Substitutions in an antibody Fv modelled against a cytochrome c domain-containing protein

The target was a cytochrome c domain-containing protein with the sequence: MSGFATLCGRLAGAGVLAGLLLSSGPAGADAVALGRQVFLEQAEPRCGACHTLADAGTTGQVGPVLDELKPDAGRVKAAVQNGIGVMPAFEDLTPEQVEAVSAYVAAVAGKAR

The starting Fv, with heavy (HC) and light (LC) chains each numbered sequentially, was: VH: QVQLKQSDAELVKPGASVKISCKASGYTSINFFMHWVKQKPEQGLDWIGYIFFESGKTKYNEKFKDKVTLTADKSSSTASMHLNSLTSEDSAVYFCKRAEYRGDYWGQGTTLTVSS VL: DILMTQSHKFMSTSVGDRVSITCKASQDVLDNLAWYQQKPGRSPKVLIYSASTRYTGVPDRFTGSGSGTDFTLTISNVQSEDLTDYFCQQSYKGRMTFGVGTKLELK

Backbone model:
């Protein structure tokens, strides 16, 4: 999610963004936006069909309420890749989609205090 | 209250096909997984696969993917398992089950007997 | 396939006892392990999921423990209705396999 780095090589414009590697960039915002899109639309079945997550506006009750569980990104990633309990593994998601949805859920579940 | 009612026992000949149905009642959402499980005496349980009722997305145990087709009919709240090219090895009790975080629901089982 | 081994097909116990049923996976399944009870002629009933979490309505005398490859279902204060079959199920990466079961019998 963070980290980019390099990203930054075709950053255009001004190319000479030397030292900007320390800054929050569009990549972070893009990853969160992608993660929300994966949660709502790209995963099949859609994550919100089974999970309640207030940030996404979903009320699914097949799985646990994510705002109460407050999983970290590693826990979300493990569940998505390996399955857990009644939740199957989502083998059709790309690694990029898995990282994005994991970061999204971890960032928004239960909201910061 | 969620209940799963399966179709009656079947006696069929080798080479035939059969459809085992599982009607769900007592719920307001179609967003659930329906799993199918085969049980033979003394051999334990085999997971066949699942169907997500809302979308029809399936996943099969590789062992069964050429034997079984899973379908769901939202209008009748019925999931079905079609078994083709039956042999005596298909004789078993077949269960549908719906698993959720707050509950686990099983059909009563359907006995399939394949006999010449 | 991940092989699930329950080393005892039969175990003898008495009402009021504490008994432990074991299940071993042929490879690491993390905590993707469930325990089921099945009475003769009936469908299975889940007791434990995620290795140690009781399903709603399951009495607290049923306790699951373990992770990785070695798992245990413990029944404290065994009741007469507990004298039936128990099996484990792994679901790592969405592919399920089951132990063949352990029958709990009256001593």
């Amino acid at each position: 999610m963070s980290g980019f780095a390099t990203l930054c090589g075709r950053l255009a414009g001004a190319g000479v963004l030397a030292g900007l590697l320390l800054s929050s960039g569009p990549a972070g915002a893009d990853a969160v936006a992608l993660g929300r899109q994966v949660f709502l639309e790209q995963a099949e079945p859609r994550c919100g069909a089974c999970h309640t997550l207030a940030d996404a506006g979903t009320t699914g009750q097949v799985g646990p309420v994510l705002d109460e569980l407050k999983p970290d990104a590693g826990r979300v990633k493990a569940a998505v890749q390996n399955g857990i309990g009644v939740m199957p593994a989502f083998e059709d998601l790309t690694p990029e989609q898995v990282e994005a949805v994991s970061a999204y859920v971890a960032a928004v579940a239960g909201k910061a205090r | 209250q969620v209940q799963l009612k399966q179709s009656d026992a079947e006696l069929v000949k080798p080479g035939a096909s059969v459809k085992i149905s599982c009607k769900a009642s007592g719920y307001t959402s179609i967003n659930f997984f329906m799993h199918w499980v085969k049980q033979k005496p003394e051999q334990g349980l085999d997971w066949i696969g699942y169907i997500f009722f809302e979308s029809g997305k399936t996943k099969y145990n590789e062992k069964f993917k050429d034997k079984v087709t899973l379908t769901a009919d939202k209008s009748s709240s019925t999931a079905s398992m079609h078994l083709n090219s039956l042999t005596s090895e298909d004789s078993a009790v077949y269960f549908c089950k719906r698993a959720e975080y707050r509950g686990d629901y099983w059909g009563q089982g359907t006995t399939l007997t394949v006999s010449s | 396939d991940i092989l699930m081994t329950q080393s005892h097909k039969f175990m003898s116990t008495s009402v009021g006892d504490r008994v432990s049923i074991t299940c071993k996976a042929s490879q690491d399944v993390l905590d993707n392990l469930a325990w089921y009870q099945q009475k003769p002629g009936r469908s299975p009933k889940v007791l434990i999921y995620s290795a140690s979490t009781r399903y709603t309505g399951v009495p607290d005398r049923f306790t699951g423990s373990g992770s990785g490859t070695d798992f245990t279902l413990t029944i404290s204060n065994v009741q007469s209705e507990d004298l039936t079959d128990y099996f484990c199920q792994q679901s790592y990466k969405g592919r399920m396999t089951f132990g063949v079961g352990t029958k709990l019998e009256l001593k």

All structures and effects reported here came from computed predictions of the interface, and none was measured.

Given HC A99S+E100D in CDR-H3, the first variant was expected to fall short of the starting design in binding. The new residues still lay against the target's V86 and V62, respectively (residues without a chain label belong to the target), but LC N32 lost its hydrogen bond to the N82 backbone. A hydroxyl and a more closely held carboxylate may have suited these nonpolar valines poorly. The starting sequence remained the working design.

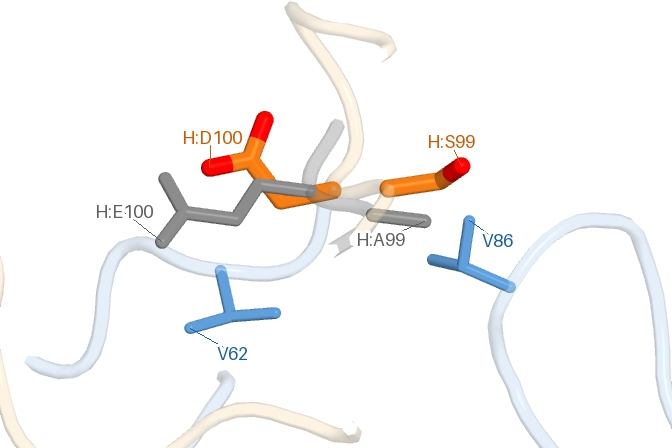
HC A99S+E100D near target V62 and V86, with old side chains in gray, new ones in orange and target residues in blue. Dashes in these pictures mark polar contacts in a single prediction; the text goes by what most predictions agree on, which may be fewer bonds.

In step 2, the predicted affinity conferred by LC Y92L+M96Y exceeded that of the working design. In CDR-L3, leucine rested against the helical residue N82 as tyrosine had, while LC Y96 grazed P88, where methionine had made no stable contact. An aromatic ring is a plausible partner for proline, but the contact was faint and the two effects were not separated. Both substitutions were carried forward.

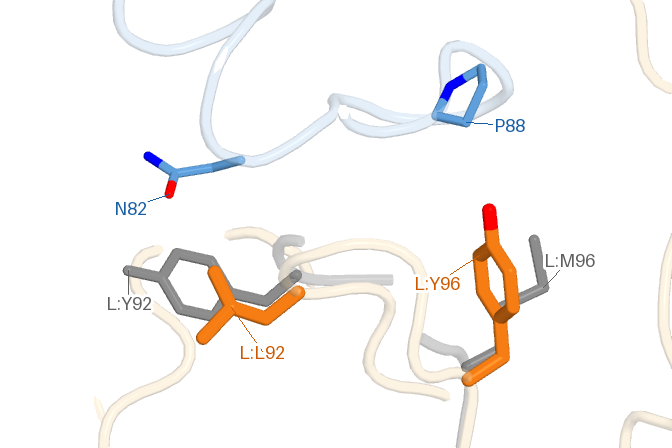
LC Y92L+M96Y with target N82 and P88.

In step 3, HC N31V+F52L with LC K93E compromised predicted affinity. HC V31 in CDR-H1 still met A49, HC L52 in CDR-H2 still met P45, and LC E93 kept the main-chain hydrogen bond to N82, although LC N32 lost its bond to that residue. Removing the ring beside P45, or placing an acid near the target's E91, could have been costly. The variant was set aside.

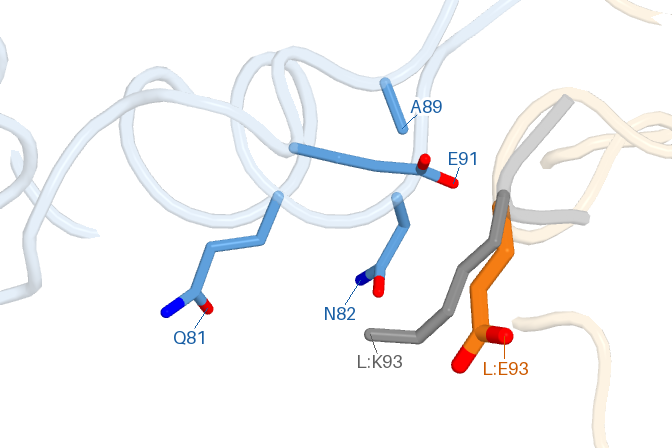
LC K93E with target Q81, N82, A89 and E91.

Against the target, the step 4 form, HC N31Y+F33M+S55K with LC Y96F, was predicted to perform far worse than the working design. It could not be placed reliably, so only the former contacts were informative. HC N31 had met A49, HC F33 had lain against P45 and P88, HC S55 had hydrogen-bonded to E44, and LC Y96 had brushed P88. Disturbing so much of the surface around the prolines may have been responsible, and nothing was retained.

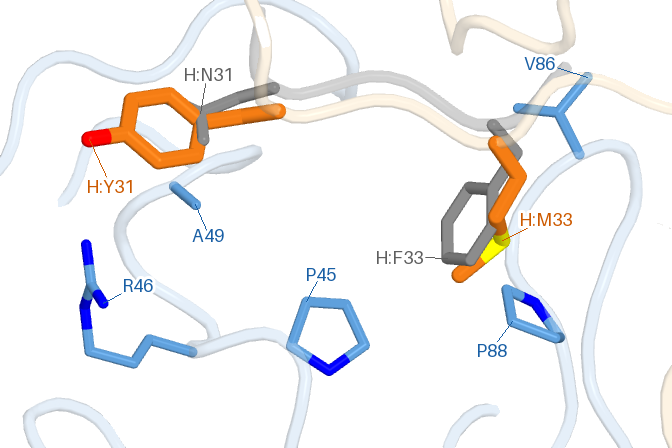
HC N31Y+F33M laid onto the earlier design's pose, with target P45, R46, A49, V86 and P88.

The step 5 sequence, containing HC N31Y+F33R+E100L and LC K93Y, was predicted to bind much more loosely and was discarded. Its position on the target was uncertain. The original residues had engaged A49, the two prolines, V62 and the N82 backbone, respectively. Arginine at HC 33 would have brought a charge into a nonpolar contact, though any of the other changes could have contributed.

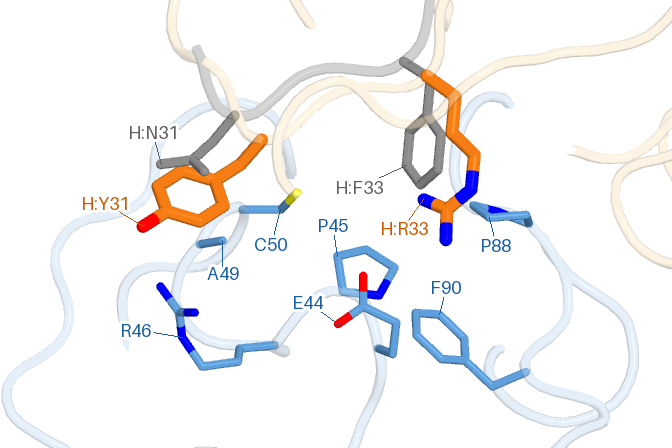
HC N31Y+F33R laid onto the earlier design's pose, with target P45, A49 and P88 among the residues drawn.

Given HC S55G with LC L30V+K93T, the step 6 variant was expected to bind less well than the working design. Glycine gave up the serine's hydrogen bond to E44, valine in CDR-L1 lost the leucine's marginal contact with N82, and LC N32 no longer bonded to N82. LC T93 preserved the main-chain bond and reached A89. Elsewhere, HC F32 met V62, HC F52 met A49 and HC E54 formed a salt bridge with R46. These gains apparently did not offset the losses, and the working design stood.

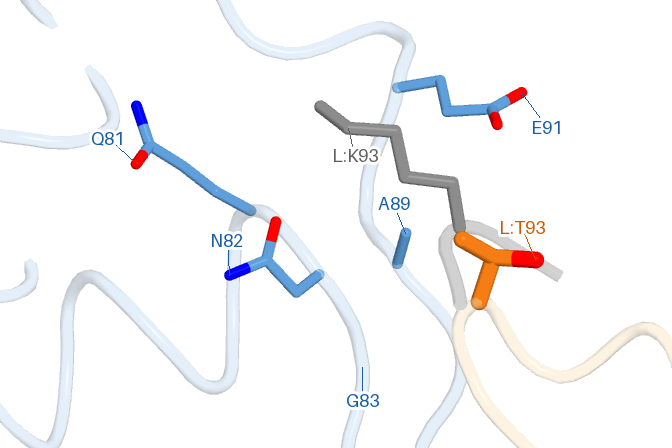
LC K93T with target Q81, N82, G83, A89 and E91.

In step 7, the modelled affinity conferred by HC N31T with LC L30V+Y49F trailed that of the working design, which was kept. Threonine maintained the A49 contact, and framework position LC 49 had no lasting contact with either side chain. LC V30 again missed N82 and the LC N32 bond to N82 disappeared, while LC K93 settled against N82 and HC E54 paired with R46. Shortening LC 30 was common to steps 6 and 7 and may have loosened this edge of the interface.

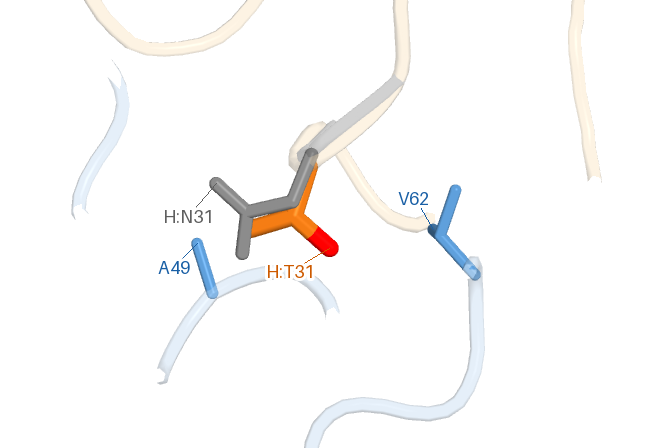
HC N31T with target A49 and V62.

In step 8, HC F33E with LC N32D+L92F+G94V severely compromised predicted affinity, gave no dependable binding geometry and was rejected. One acid replaced the ring that had covered P45 and P88, and another replaced the amide that had bonded to the N82 and G83 backbone. Aspartate normally cannot donate a hydrogen bond to a carbonyl, which might have mattered here. Bulk was also added at LC 92, against N82, and at LC 94, where glycine had only skimmed A89.

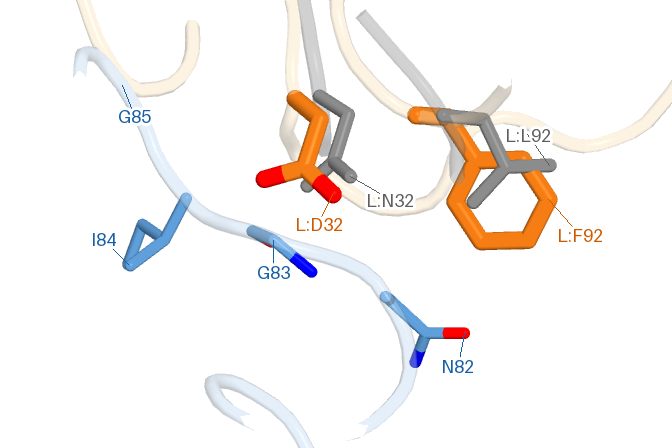
LC N32D+L92F laid onto the earlier design's pose, with target N82, G83, I84 and G85.

The HC E100F+Y101L form of step 9 was predicted to perform far worse than the working design, and its placement was unresolved. HC E100 had rested on V62, while HC Y101 had formed a main-chain hydrogen bond with V62 and covered G63 and P64. Leucine could in principle make the same backbone bond, so loss of the flat ring or crowding by phenylalanine seemed the likelier cause. Neither substitution was kept.

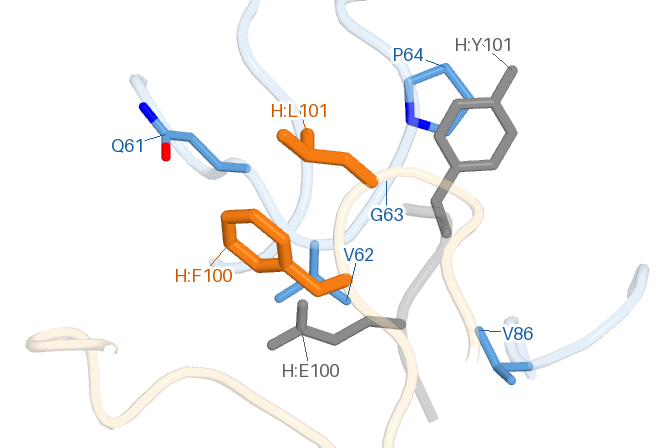
HC E100F+Y101L with target Q61, V62, G63, P64 and V86.

The step 10 sequence, containing HC N31V+A99F and LC N32E, was expected to bind much more loosely and was also dropped. No trustworthy complex emerged. Besides altering the A49 contact, it put a large ring where alanine had fitted against V86 and again placed an acid beside the N82 and G83 backbone. Either a clash or unfavorable electrostatics could have explained the result.

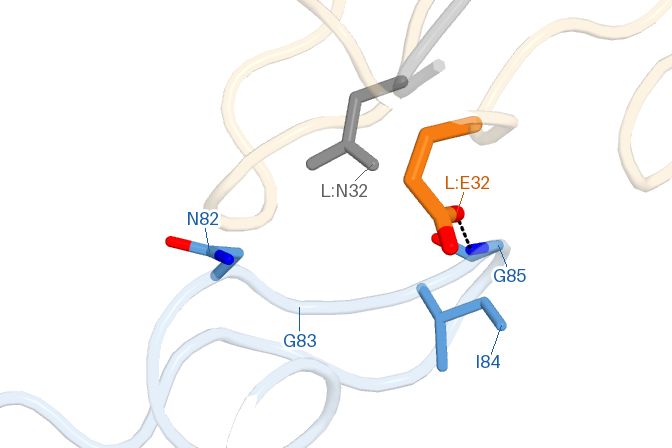
LC N32E with target N82, G83, I84 and G85.

Given LC S91T+L92Y, the step 11 variant was expected to roughly equal the working design in binding. Threonine added a glancing contact with G85 to the serine's faint one with N82, and the restored tyrosine lay against N82 as leucine had. LC 92 thus appeared to accept either residue, hinting that LC M96Y had mattered more in step 2, although LC S91T confounded the comparison. The working design was unchanged.

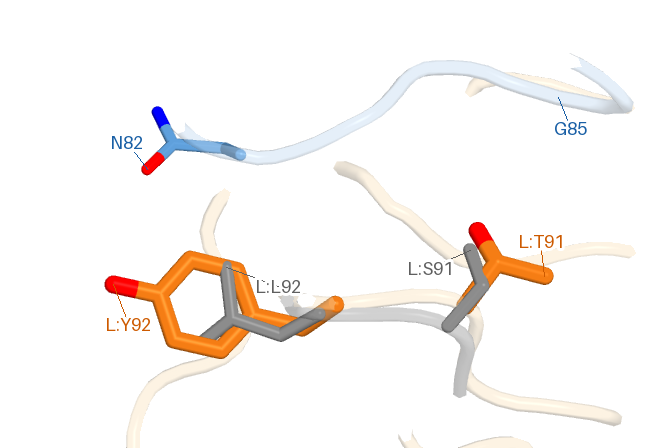
LC S91T+L92Y with target N82 and G85.

In step 12, the predicted affinity conferred by HC N31D+F52L fell below that of the working design, and the pair was not adopted. Aspartate still met A49 and leucine still met P45, so the contacts did not explain the decline. HC F52L had also accompanied the loss in step 3, consistent with P45 favoring an aromatic partner.

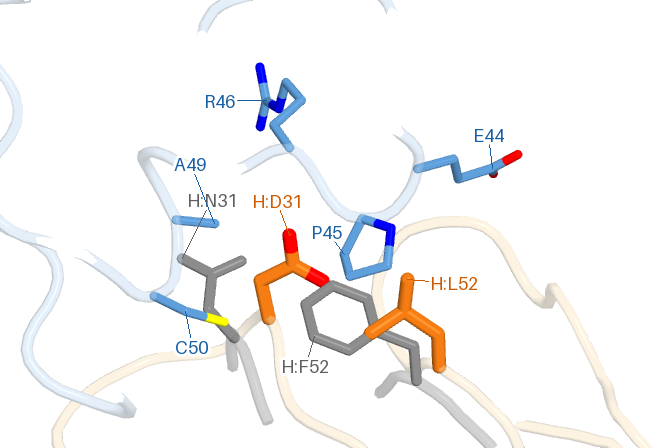
HC N31D+F52L with target E44, P45, R46, A49 and C50.

In step 13, HC N31H+F52W with LC G94S boosted predicted affinity. Histidine kept the A49 contact, and tryptophan extended the phenylalanine's footprint from P45 to the helical A49 and C50. LC S94 hydrogen-bonded to the A89 backbone, which glycine had only approached. The broader ring and the new bond were both plausible sources of the gain, which came even though LC N32 lost its bond to N82. All three substitutions entered the working design.

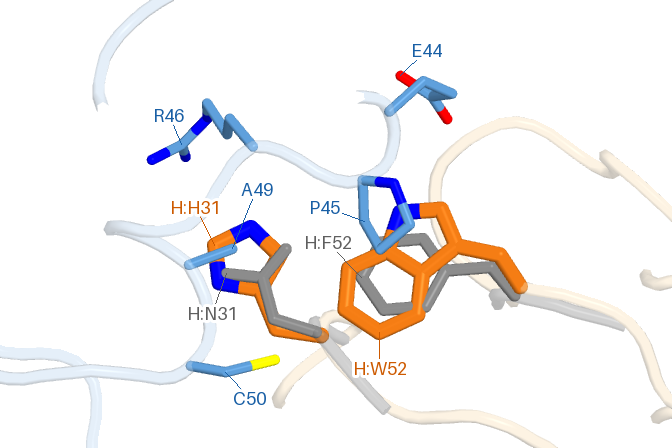
HC N31H+F52W with target E44, P45, R46, A49 and C50.

The step 14 form, HC F33L with LC Y55H, was predicted to perform far worse than the new working design and could not be positioned with confidence. HC F33 had spanned P45 and P88, whereas LC Y55 in CDR-L2 had made only slight contact with V86. Both replacements were smaller and may together have left this nonpolar patch poorly covered. The variant was not pursued.

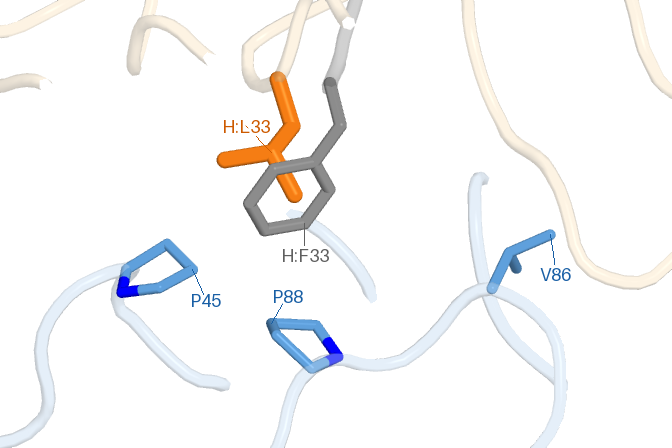
HC F33L with target P45, V86 and P88.

The step 15 sequence, containing HC F33L+Y50W+E100T+G103S, was predicted to bind more tightly and became the working design. HC L33 held P88 but no longer reached P45, and HC W50 in CDR-H2 took over the tyrosine's contact with P88. HC T100 sat against V62, where glutamate had by then only grazed V62 and V86. HC 103 stayed clear of the target, and HC A99 lost its V86 contact. Leucine at HC 33 was therefore tolerable in this setting, suggesting that the larger HC W50 compensated for it or that LC Y55H had driven the loss in step 14. Threonine's small, uncharged side chain may also have suited V62.

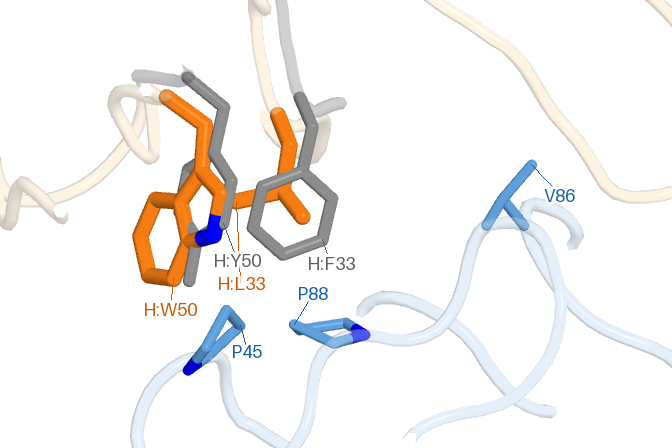
HC F33L+Y50W with target P45, V86 and P88.

Given HC S55R+K57H+Y101T with LC N32S, the step 16 variant was expected to fall far short of the working design in binding, and it yielded no reliable complex. HC S55 had hydrogen-bonded to E44, while HC K57 had lain against E44, bonded to its backbone and formed a salt bridge with D92. Histidine, shorter and mostly neutral, was unlikely to reproduce that role. The HC Y101 ring over G63 and P64 was also removed, and LC N32, in light contact with N82, G83 and I84, was shortened. None of the changes was retained.

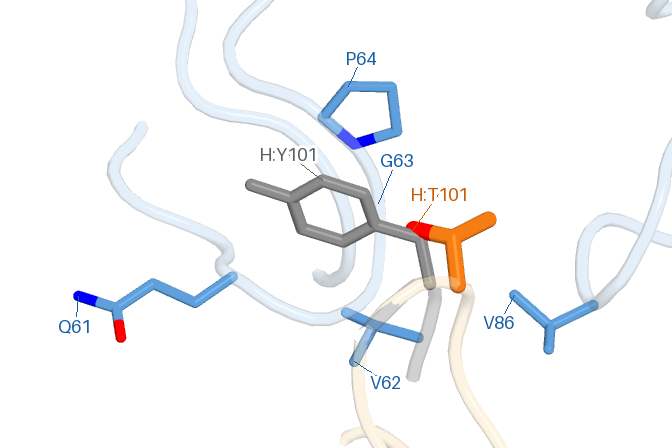
HC Y101T laid onto the earlier design's pose, with target Q61, V62, G63, P64 and V86.

In step 17, the predicted affinity conferred by HC L33P with LC N32P+S94L lay far below that of the working design, and the variant, whose pose was indeterminate, was rejected. The prolines replaced residues facing P88 and the N82 to I84 stretch, and might have distorted CDR-H1 and CDR-L1. Leucine also lacked the hydroxyl with which LC S94 could bond to the A89 backbone.

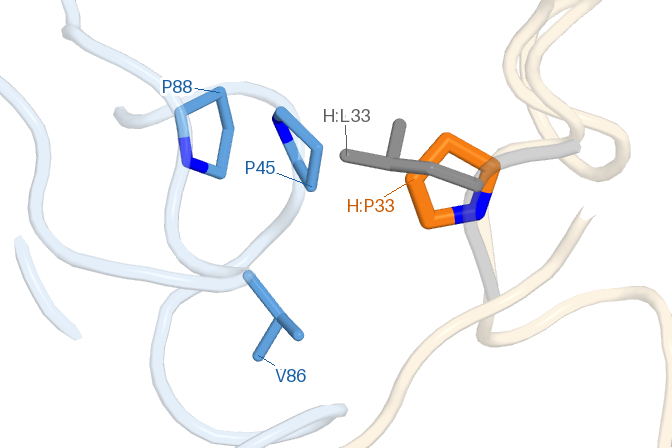
HC L33P laid onto the earlier design's pose, with target P45, V86 and P88.

The best design overall was that of step 15, carrying HC N31H+F33L+Y50W+F52W+E100T+G103S and LC Y92L+G94S+M96Y. It had a confidently modelled interface and was predicted to bind far better than the starting Fv.

Its sequence was: VH: QVQLKQSDAELVKPGASVKISCKASGYTSIHFLMHWVKQKPEQGLDWIGWIWFESGKTKYNEKFKDKVTLTADKSSSTASMHLNSLTSEDSAVYFCKRATYRSDYWGQGTTLTVSS VL: DILMTQSHKFMSTSVGDRVSITCKASQDVLDNLAWYQQKPGRSPKVLIYSASTRYTGVPDRFTGSGSGTDFTLTISNVQSEDLTDYFCQQSLKSRYTFGVGTKLELK

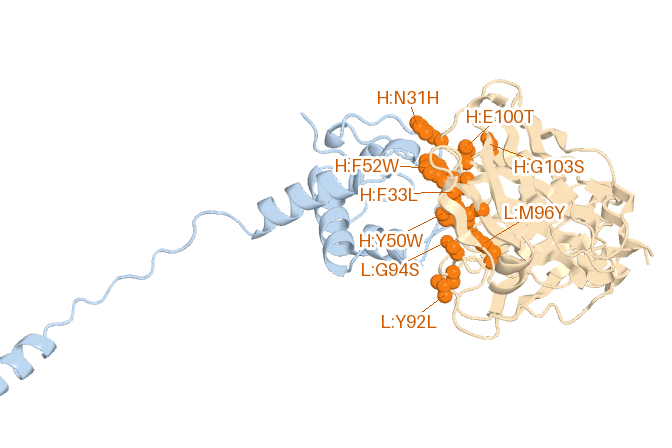
The final complex, with the target in pale blue, the binder in pale orange and side chains that differ from the start as orange spheres.

The predictions favored broad aromatic and nonpolar coverage of the target's prolines: tryptophan at HC 52 over P45, A49 and C50, tryptophan at HC 50 with leucine at HC 33 against P88, and tyrosine at HC 101 over G63 and P64, with its backbone bonded to V62. Histidine at HC 31 suited A49, compact threonine at HC 100 suited V62, and tyrosine at LC 96 accompanied a gain. Around this core, the favored design matched the target's charges, pairing HC E54 with R46, HC K57 with D92, and HC K59 and LC R95 with E91. Hydrogen bonds ran from HC S55 and K57 to E44, from LC K93 to N82 and from LC S94 to A89, while LC 92 accepted leucine or tyrosine against N82.

The predictions disfavored variants with charged residues, methionine or proline at HC 33, leucine at HC 52, bulky residues at HC 99 or 100, nonaromatic residues at HC 101, valine at LC 30 or any tested replacement of LC N32. Because every step combined substitutions, these preferences were inferred from groups of changes and were not established for any single residue.